# Designing a minibinder against a YtkA-like domain

How does a small protein grip a surface made of strands and loops? This site on a bacterial YtkA-like domain-containing protein mixes hydrophobic side chains with charges of both signs. A binder has to cover the first without stranding the second, and any polar group it shields from water needs a new partner.

Target sequence: MQKSGKVKRMKVSLRRMLTAGCILLAVGLAGCPAPAPKPDPVAPPVLPPVVQKDRIFVKKLSISPSAVSAGETFNRQLNYSISAEKTGKIRFTEVIVVSGKAINMELSRKVLEKGNGNHVSSFQFKIPNGLPPGEYRLITNLIYGKSSRKATGRFTVK

Starting binder, 63 residues: DEEFLEALRRDPEMPFEEFLMTYYLAMRRALGVGPGEQLTASRARIERIRRIYEELKRRAAAQ

This is the structural model for those sequences.
């Protein structure tokens, strides 16, 4: 007695036709099976995995001479390299900080743009009168996007 | 003030970082600042010293 076959067939038939058509059409809003939602362009919130593809590599930092008196100048050289697959260049900020028992202060902040390959950054600094004798660190940060690379050198004020 | 202006007249090519530390050490001494924790120069203070440096360079060049 049960009209289950009829009911079943009727539901399936109607739903199948409507679903097929409506999915094409109604999902036409969503449903271009292509990404109707304009692929929500949010596609690019590229969080950072940050650009693991554009990178700076610190190679070597040296300070010469490493012991200086007031009035004398040291030169810090920083060897680094750049791999920038996307654009061929990286825009970054070089920040130089001096840190010791007597002081902790940013000395320099420069925005730079460099291409692929090896580079050298030079920073010369003349020791002023009044800087207490002792050991100091010269800390360089290369900051790009949400990443940074740090190199530390030491010098002594006599 | 006048000392720094004369220093800039004698060395118009003095880099900012040399001026900055010299100025900061002079200011520290003038204020009698003791604690090392107070020796950290904030970005705001550095910018204030930069404005002083640029003004004094202009005045030194105007001589």
């Amino acid at each position: 007695m049960q009209k289950s076959g009829k009911v079943k067939r009727m539901k399936v038939s109607l739903r199948r036709m409507l679903t097929a058509g409506c999915i094409l059409l109604a999902v036409g809003l969503a449903g271009c099976p292509a990404p109707a939602p304009k692929p929500d362009p949010v596609a690019p919130p590229v969080l950072p995995p940050v650009v693991q593809k554009d990178r700076i590599f610190v190679k070597k930092l040296s300070i010469s001479p490493s012991a200086v008196s007031a009035g004398e100048t040291f030169n810090r050289q920083l060897n680094y390299s750049i791999s920038a697959e996307k654009t061929g260049k990286i825009r970054f900020t070089e920040v130089i900080v001096v840190s010791g028992k007597a002081i902790n202060m940013e000395l320099s902040r420069k925005v730079l743009e460099k291409g692929n390959g090896n580079h050298v950054s030079s920073f010369q600094f003349k020791i002023p009168n009044g800087l207490p004798p002792g050991e100091y660190r010269l800390i360089t940060n290369l900051i790009y996007g949400k990443s940074s690379r740090k190199a530390t050198g030491r010098f002594t004020v006599k | 003030d006048e000392e720094f202006l004369e220093a800039l007249r004698r060395d118009p090519e003095m880099p900012f970082e040399e001026f900055l530390m010299t100025y900061y050490l002079a200011m520290r001494r003038a204020l009698g600042v003791g604690p090392g924790e107070q020796l950290t120069a904030s970005r705001a203070r550095i910018e204030r010293i930069r404005r002083i440096y640029e003004e004094l360079k202009r005045r030194a060049a105007a001589q």

Each structure and each effect described here comes from a computed prediction of the interface, and none is measured. Every step is compared with the working design, the best binder up to that point.

## Helix 3 and the binder's strand

Problem: In step 1, what does R43Y do by exchanging a charge in helix 3 for an aromatic ring?

Solution: Predicted affinity is lower. The binder's Arg43 lies against the target's Arg109 despite their like charges, whereas tyrosine only grazes it. Binder Leu39 gains contact with target Asn104, but binder Leu25 loses target Gly130. Arginine's packing may be worth more than the repulsion costs.

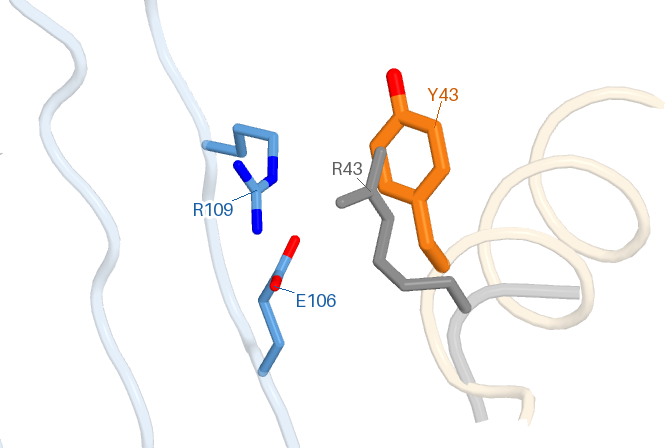
R43Y beside target Glu106 and Arg109, with the old side chain gray, the new one orange and target residues blue. These views use one predicted model apiece and draw its polar contacts as dashes; some don't hold up in repeat predictions, and the text doesn't count them.

Problem: Step 2 alters the strand and helix 3 with T40S/R45M. Does it matter?

Solution: The pair is predicted to be neutral and is not kept. Serine gives up Thr40's faint contact with target Asn104, and position 45 has no lasting partner before or after.

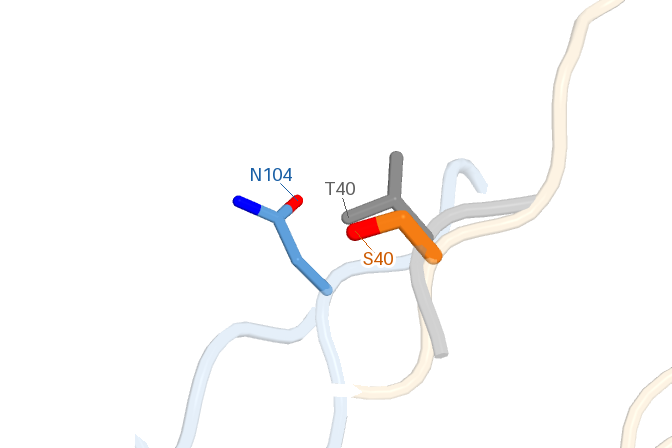
T40S next to target Asn104.

## Helix 2 and its neighbors

Problem: How does helix 2 respond to the more hydrophobic E18L/L20F in step 3?

Solution: It is strongly disfavored by the calculation, which finds no reliable bound arrangement. Leucine cannot reproduce Glu18's salt bridge to target Lys126, and phenylalanine may crowd target Met105, where Leu20 rests. Either could be responsible.

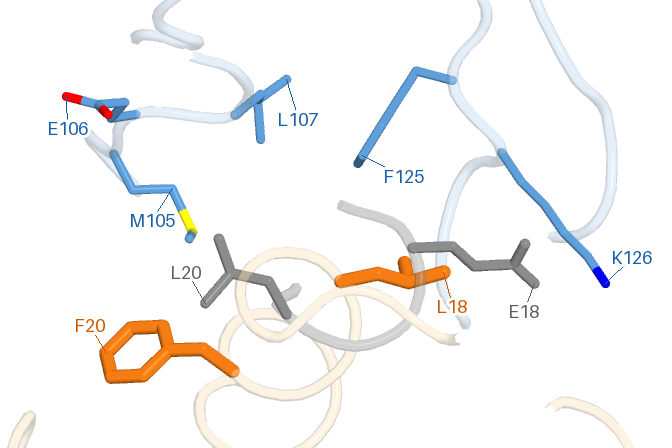
E18L/L20F near target Met105, Glu106, Leu107, Phe125 and Lys126.

Problem: What happens in step 4, when L25G removes a side chain from helix 2?

Solution: Predicted affinity is much lower, and the binder's placement becomes uncertain. Leu25 covers Gly130 and Leu131 in a target loop. Glycine offers no such cover and also tends to destabilize helices, so packing and fold may both suffer.

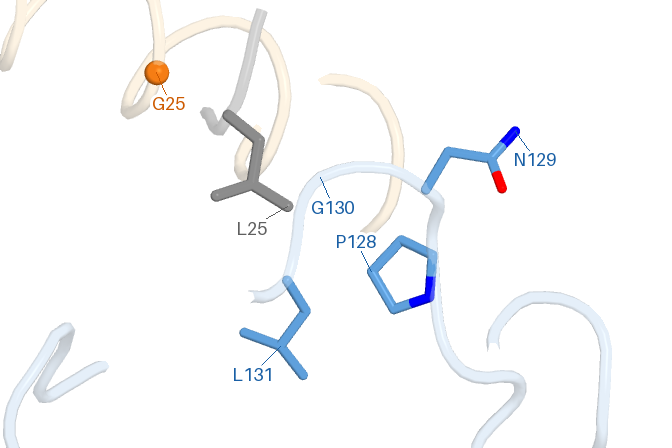
L25G facing the target loop from Pro128 to Leu131.

Problem: Step 5 puts a larger ring into helix 3 with R43W. How does it fare?

Solution: It comes out behind in the prediction. Tryptophan gives up the packing on target Arg109 and only brushes target Glu106. Both aromatic replacements suggest that a long, flexible, charged side chain suits this mixed-charge patch better.

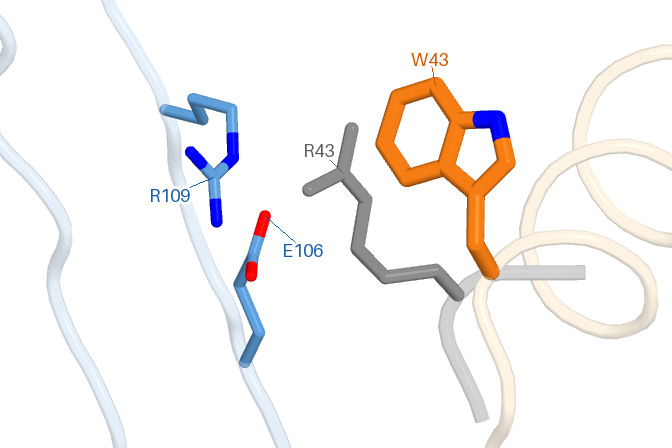
R43W beside target Glu106 and Arg109.

Problem: What about M21G/R43W, which spans both helices in step 6?

Solution: This is a far poorer predicted binder, with no dependable docking geometry. In helix 2, Met21 reaches target Ile103, Phe125, Pro128 and Leu131, a hydrophobic hollow well suited to its pliable chain. R43W alone costs less, so the loss of methionine probably adds the extra damage.

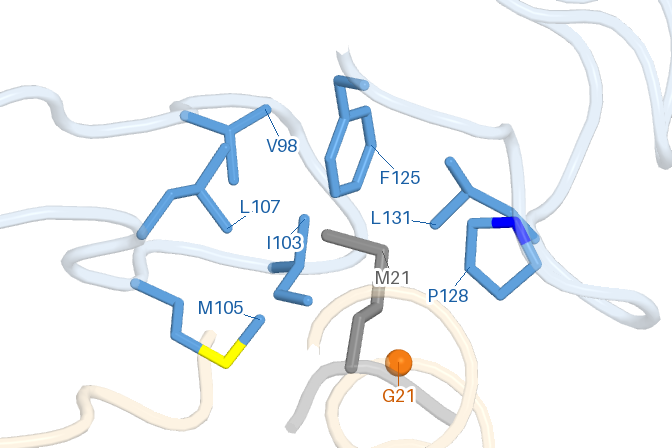
M21G among target Val98, Ile103, Met105, Leu107, Phe125, Pro128 and Leu131.

Problem: Step 7 makes two conservative replacements, E18Q/L25I. What is the result?

Solution: The pair is predicted to be deleterious. Gln18 still lies against target Lys126 but trades the salt bridge for a hydrogen bond to its backbone. Ile25 keeps the loop contacts and adds target Pro128, while binder Met21 loses target Leu131. The cost cannot be assigned to one replacement.

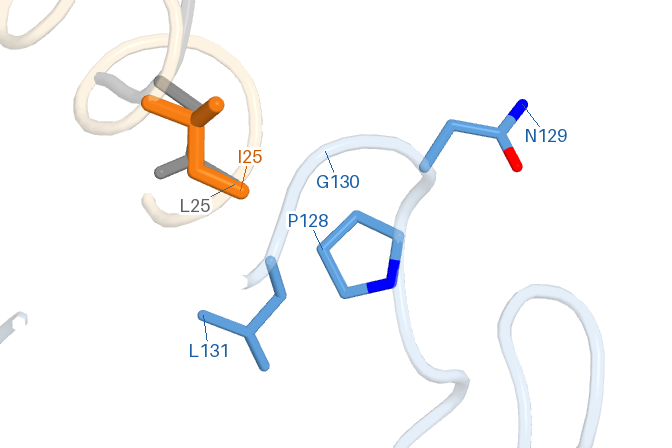
L25I against target Pro128, Asn129, Gly130 and Leu131.

Problem: Does E13S/T22I, in a loop and helix 2, shift the balance in step 8?

Solution: Predicted affinity is essentially unchanged, and the starting sequence remains the working design. Position 13 stays clear of the target, and Ile22, like threonine, only skims target Pro128. Binder Met21 loses target Leu131 without evident cost.

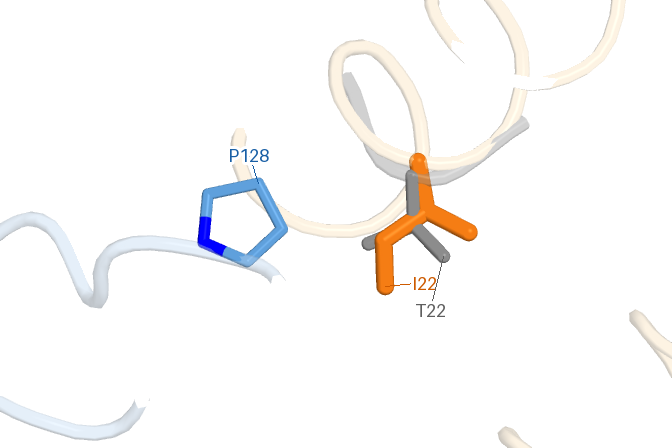
T22I near target Pro128.

Problem: Step 9 swaps a ring for a branched chain in helix 2. What does Y24I do?

Solution: It is favored by the calculation and becomes the working design. Tyr24 touches target Met105, whereas isoleucine touches both Met105 and Ile103. Binder Leu39 also gains backbone hydrogen bonds with target Ala102 and Asn104. The smaller side chain may let the binder's strand settle against the target's.

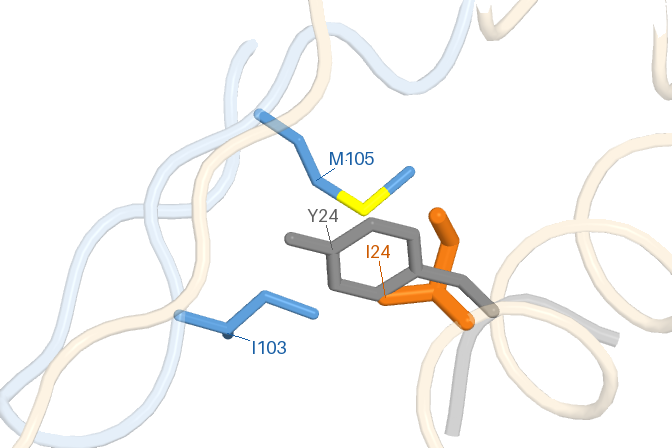
Y24I against target Ile103 and Met105.

Problem: In step 10, T22L/L25S moves a leucine along helix 2. Does that matter?

Solution: Predicted affinity is far lower, and no convincing complex emerges. Thr22 hardly meets the target, but Leu25 now covers target Pro128, Gly130 and Leu131. Small, polar serine is the likelier cause, given the effect of glycine there.

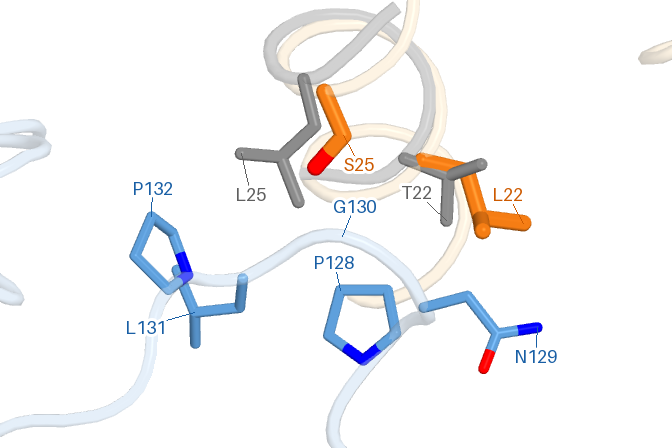
T22L/L25S laid onto the earlier design's pose, beside target Pro128 through Pro132.

## Helix 2 and the strand edge

Problem: Step 11 shrinks a helix residue and enlarges a strand residue. How does E18S/A41M do?

Solution: It comes out far behind in the prediction, with its position on the target unresolved. Serine cannot form the salt bridge to target Lys126. Methionine needs much more room than Ala41, which lightly touches target Asn104 and Met105. Their effects cannot be separated.

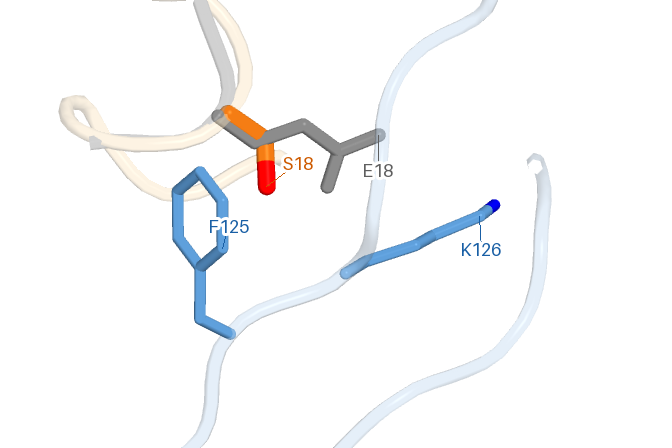
E18S laid onto the earlier design's pose, near target Phe125 and Lys126.

Problem: What follows from E18Y/I24V, both in helix 2, in step 12?

Solution: The prediction is about level, and neither replacement is kept. Tyr18 loses the salt bridge but lies across target Lys126 and Pro128. Val24 keeps target Met105 and loses Ile103, while binder Glu17 gains target Leu107. The salt bridge thus appears dispensable here, perhaps because the ring's packing compensates.

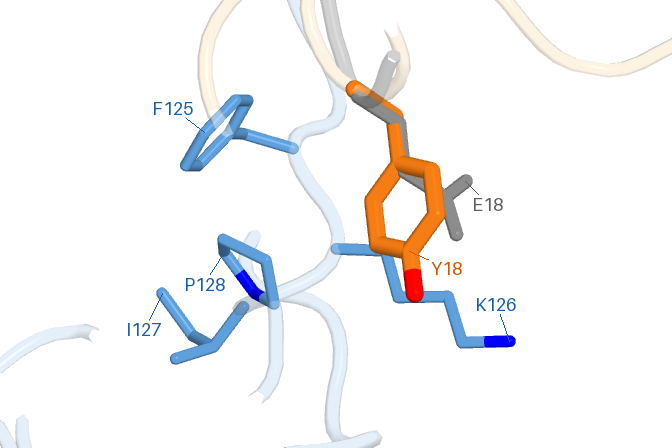
E18Y beside target Phe125, Lys126, Ile127 and Pro128.

Problem: Step 13 makes helix 2 more polar and the strand bulkier. What does L20N/A41I yield?

Solution: It yields a better predicted binder, and both replacements carry forward. Asn20 only grazes target Met105 and Glu106, giving up leucine's packing. Ile41 now rests on Met105 and forms a backbone hydrogen bond with target Asn104. Binder Thr40 also settles on Asn104, although Met21 loses target Ile103. Isoleucine's preference for strands may help, but neither replacement is tested alone.

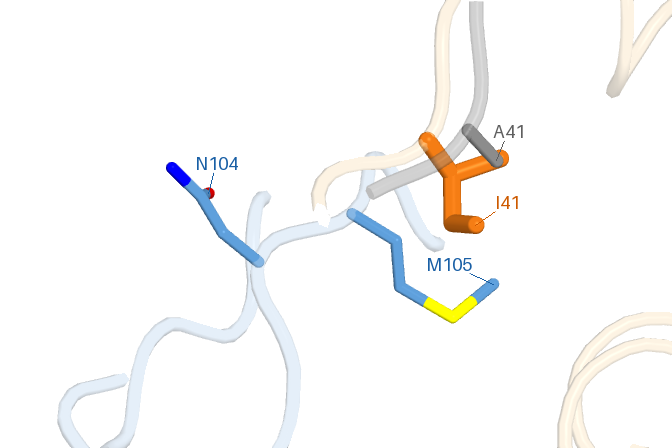
A41I against target Asn104 and Met105.

Problem: What do the added positive charges of Q38K/A44R do in step 14?

Solution: They are predicted to be neutral and are left out. Like glutamine, Lys38 in the binder's loop hydrogen-bonds to the backbone of target Gly100 and lies along Lys101 through Asn104. Position 44, in helix 3, has no persistent contact either way.

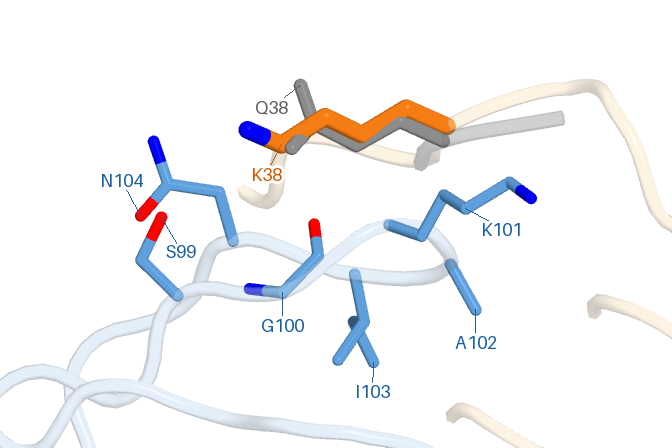
Q38K alongside target Ser99 through Asn104.

## The two helices and the connecting segment

Problem: Step 15 enlarges a residue in each of helices 2 and 3. What does A26R/I46Y do?

Solution: Predicted affinity is higher, and the pair joins the working design. Ile46 reaches only target Glu106, whereas tyrosine spans Glu106, Ser108 and Arg109 and hydrogen-bonds to the Arg109 backbone. Binder Glu17 gains packing on target Leu107 and Ser108, plus a hydrogen bond to the serine. Position 26 stays off the target, so tyrosine is the likelier contributor, though it is not isolated.

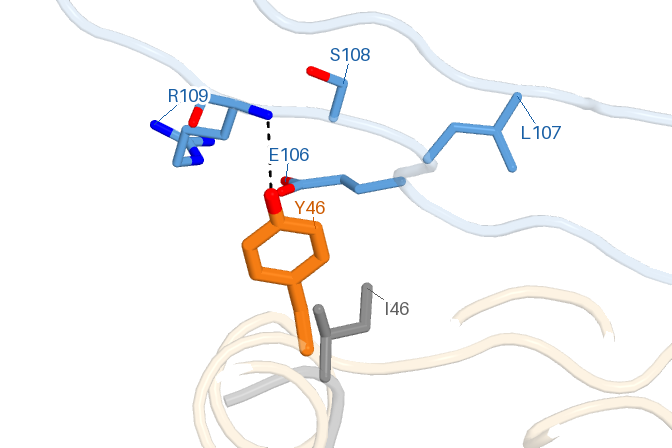
I46Y beside target Glu106, Leu107, Ser108 and Arg109.

Problem: How do two earlier residues behave in the new setting of step 16, I24Y/Q38K?

Solution: The combination is disfavored by the calculation. Tyr24 touches target Ile103 as well as Met105, yet binder Leu39 loses both backbone hydrogen bonds. Lys38 gives up target Ala102, and binder Leu25 loses target Pro128. Q38K belonged to a neutral pair earlier, which points toward tyrosine disturbing the strand pairing.

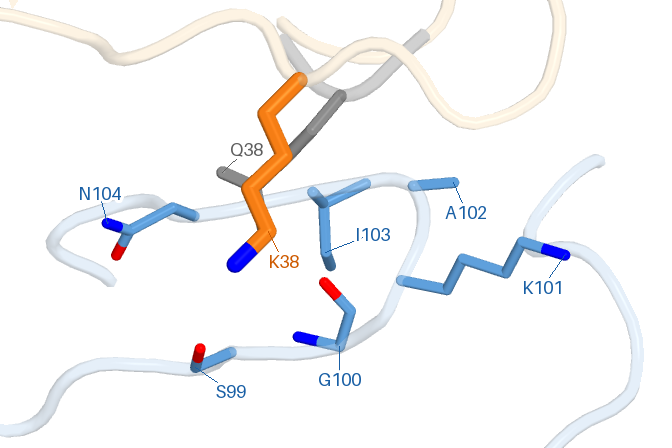
Q38K near target Ser99 through Asn104.

Problem: Step 17 places rings in both helix 2 and the strand. What does I24Y/L39F do?

Solution: It is a poorer predicted binder. Tyr24 again adds target Ile103, but Phe39 lacks leucine's backbone hydrogen bonds and only brushes target Asn104. Binder Gln38 loses target Gly100 and Lys101, and Leu25 loses target Pro128. Tyrosine again coincides with weaker strand pairing, though phenylalanine may contribute.

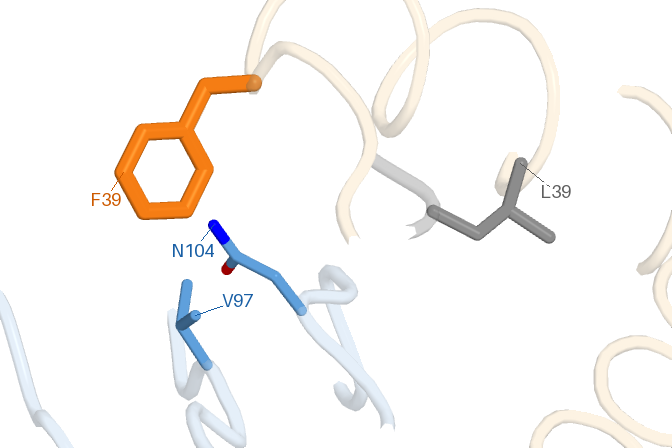
L39F near target Val97 and Asn104, with the old binder laid onto the new pose.

Problem: What happens when F16G/L25F relocates a ring within helix 2 in step 18?

Solution: The pair is predicted to be strongly deleterious, leaving no trustworthy bound model. Phe16 scarcely touches target Leu107, but glycine there could weaken the binder's fold. Phe25 may also be too bulky for the target loop that leucine covers. Either explanation is possible.

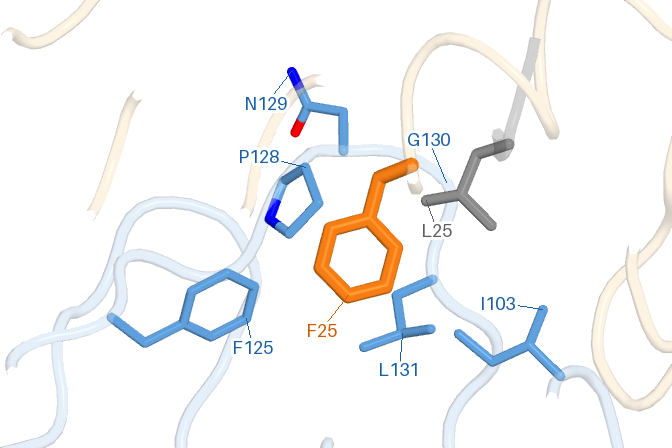
L25F laid onto the earlier design's pose, near target Ile103, Phe125 and Pro128 through Leu131.

## The whole interface

The best design comes from step 15 and carries L20N/Y24I/A26R/A41I/I46Y. Its predicted affinity is much higher than that of the start, and its interface is modelled with confidence.

Final binder: DEEFLEALRRDPEMPFEEFNMTYILRMRRALGVGPGEQLTISRARYERIRRIYEELKRRAAAQ

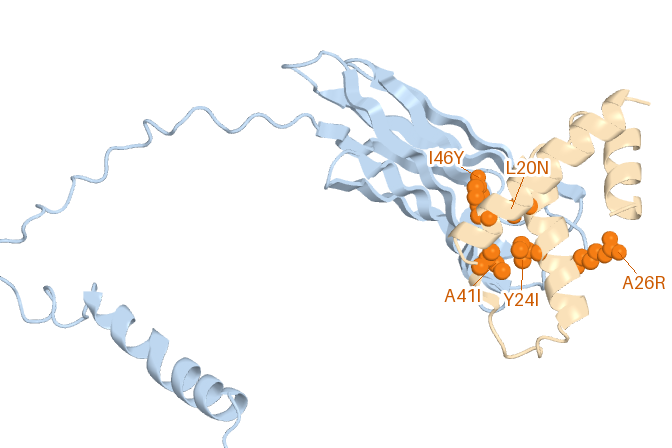
The final complex, with the target pale blue, the binder pale orange and side chains that differ from the start as orange spheres.

So what does this target want? At the center, the predictions favor aliphatic side chains from helix 2: Met21 in the hydrophobic hollow, Leu25 on the loop around target Pro128, and compact Ile24 on target Met105. Alongside, they favor backbone pairing of binder Leu39 and Ile41 with target Ala102 and Asn104, with glutamine or lysine at position 38.

Around this center, the favored design uses polar groups that find partners. Binder Glu17 hydrogen-bonds to target Ser108, Asn20 to the backbone of Glu106 and Leu107, and Tyr46 to that of Arg109. Binder Arg43 forms a salt bridge with target Glu106, and Glu18 with target Lys126, although tyrosine at 18 is tolerated alongside Val24.

The predictions argue against rings at 43, tyrosine at 24, and stripping the side chain from 21 or 25. Every variant that replaces Leu25 fares worse, though only glycine is tested alone.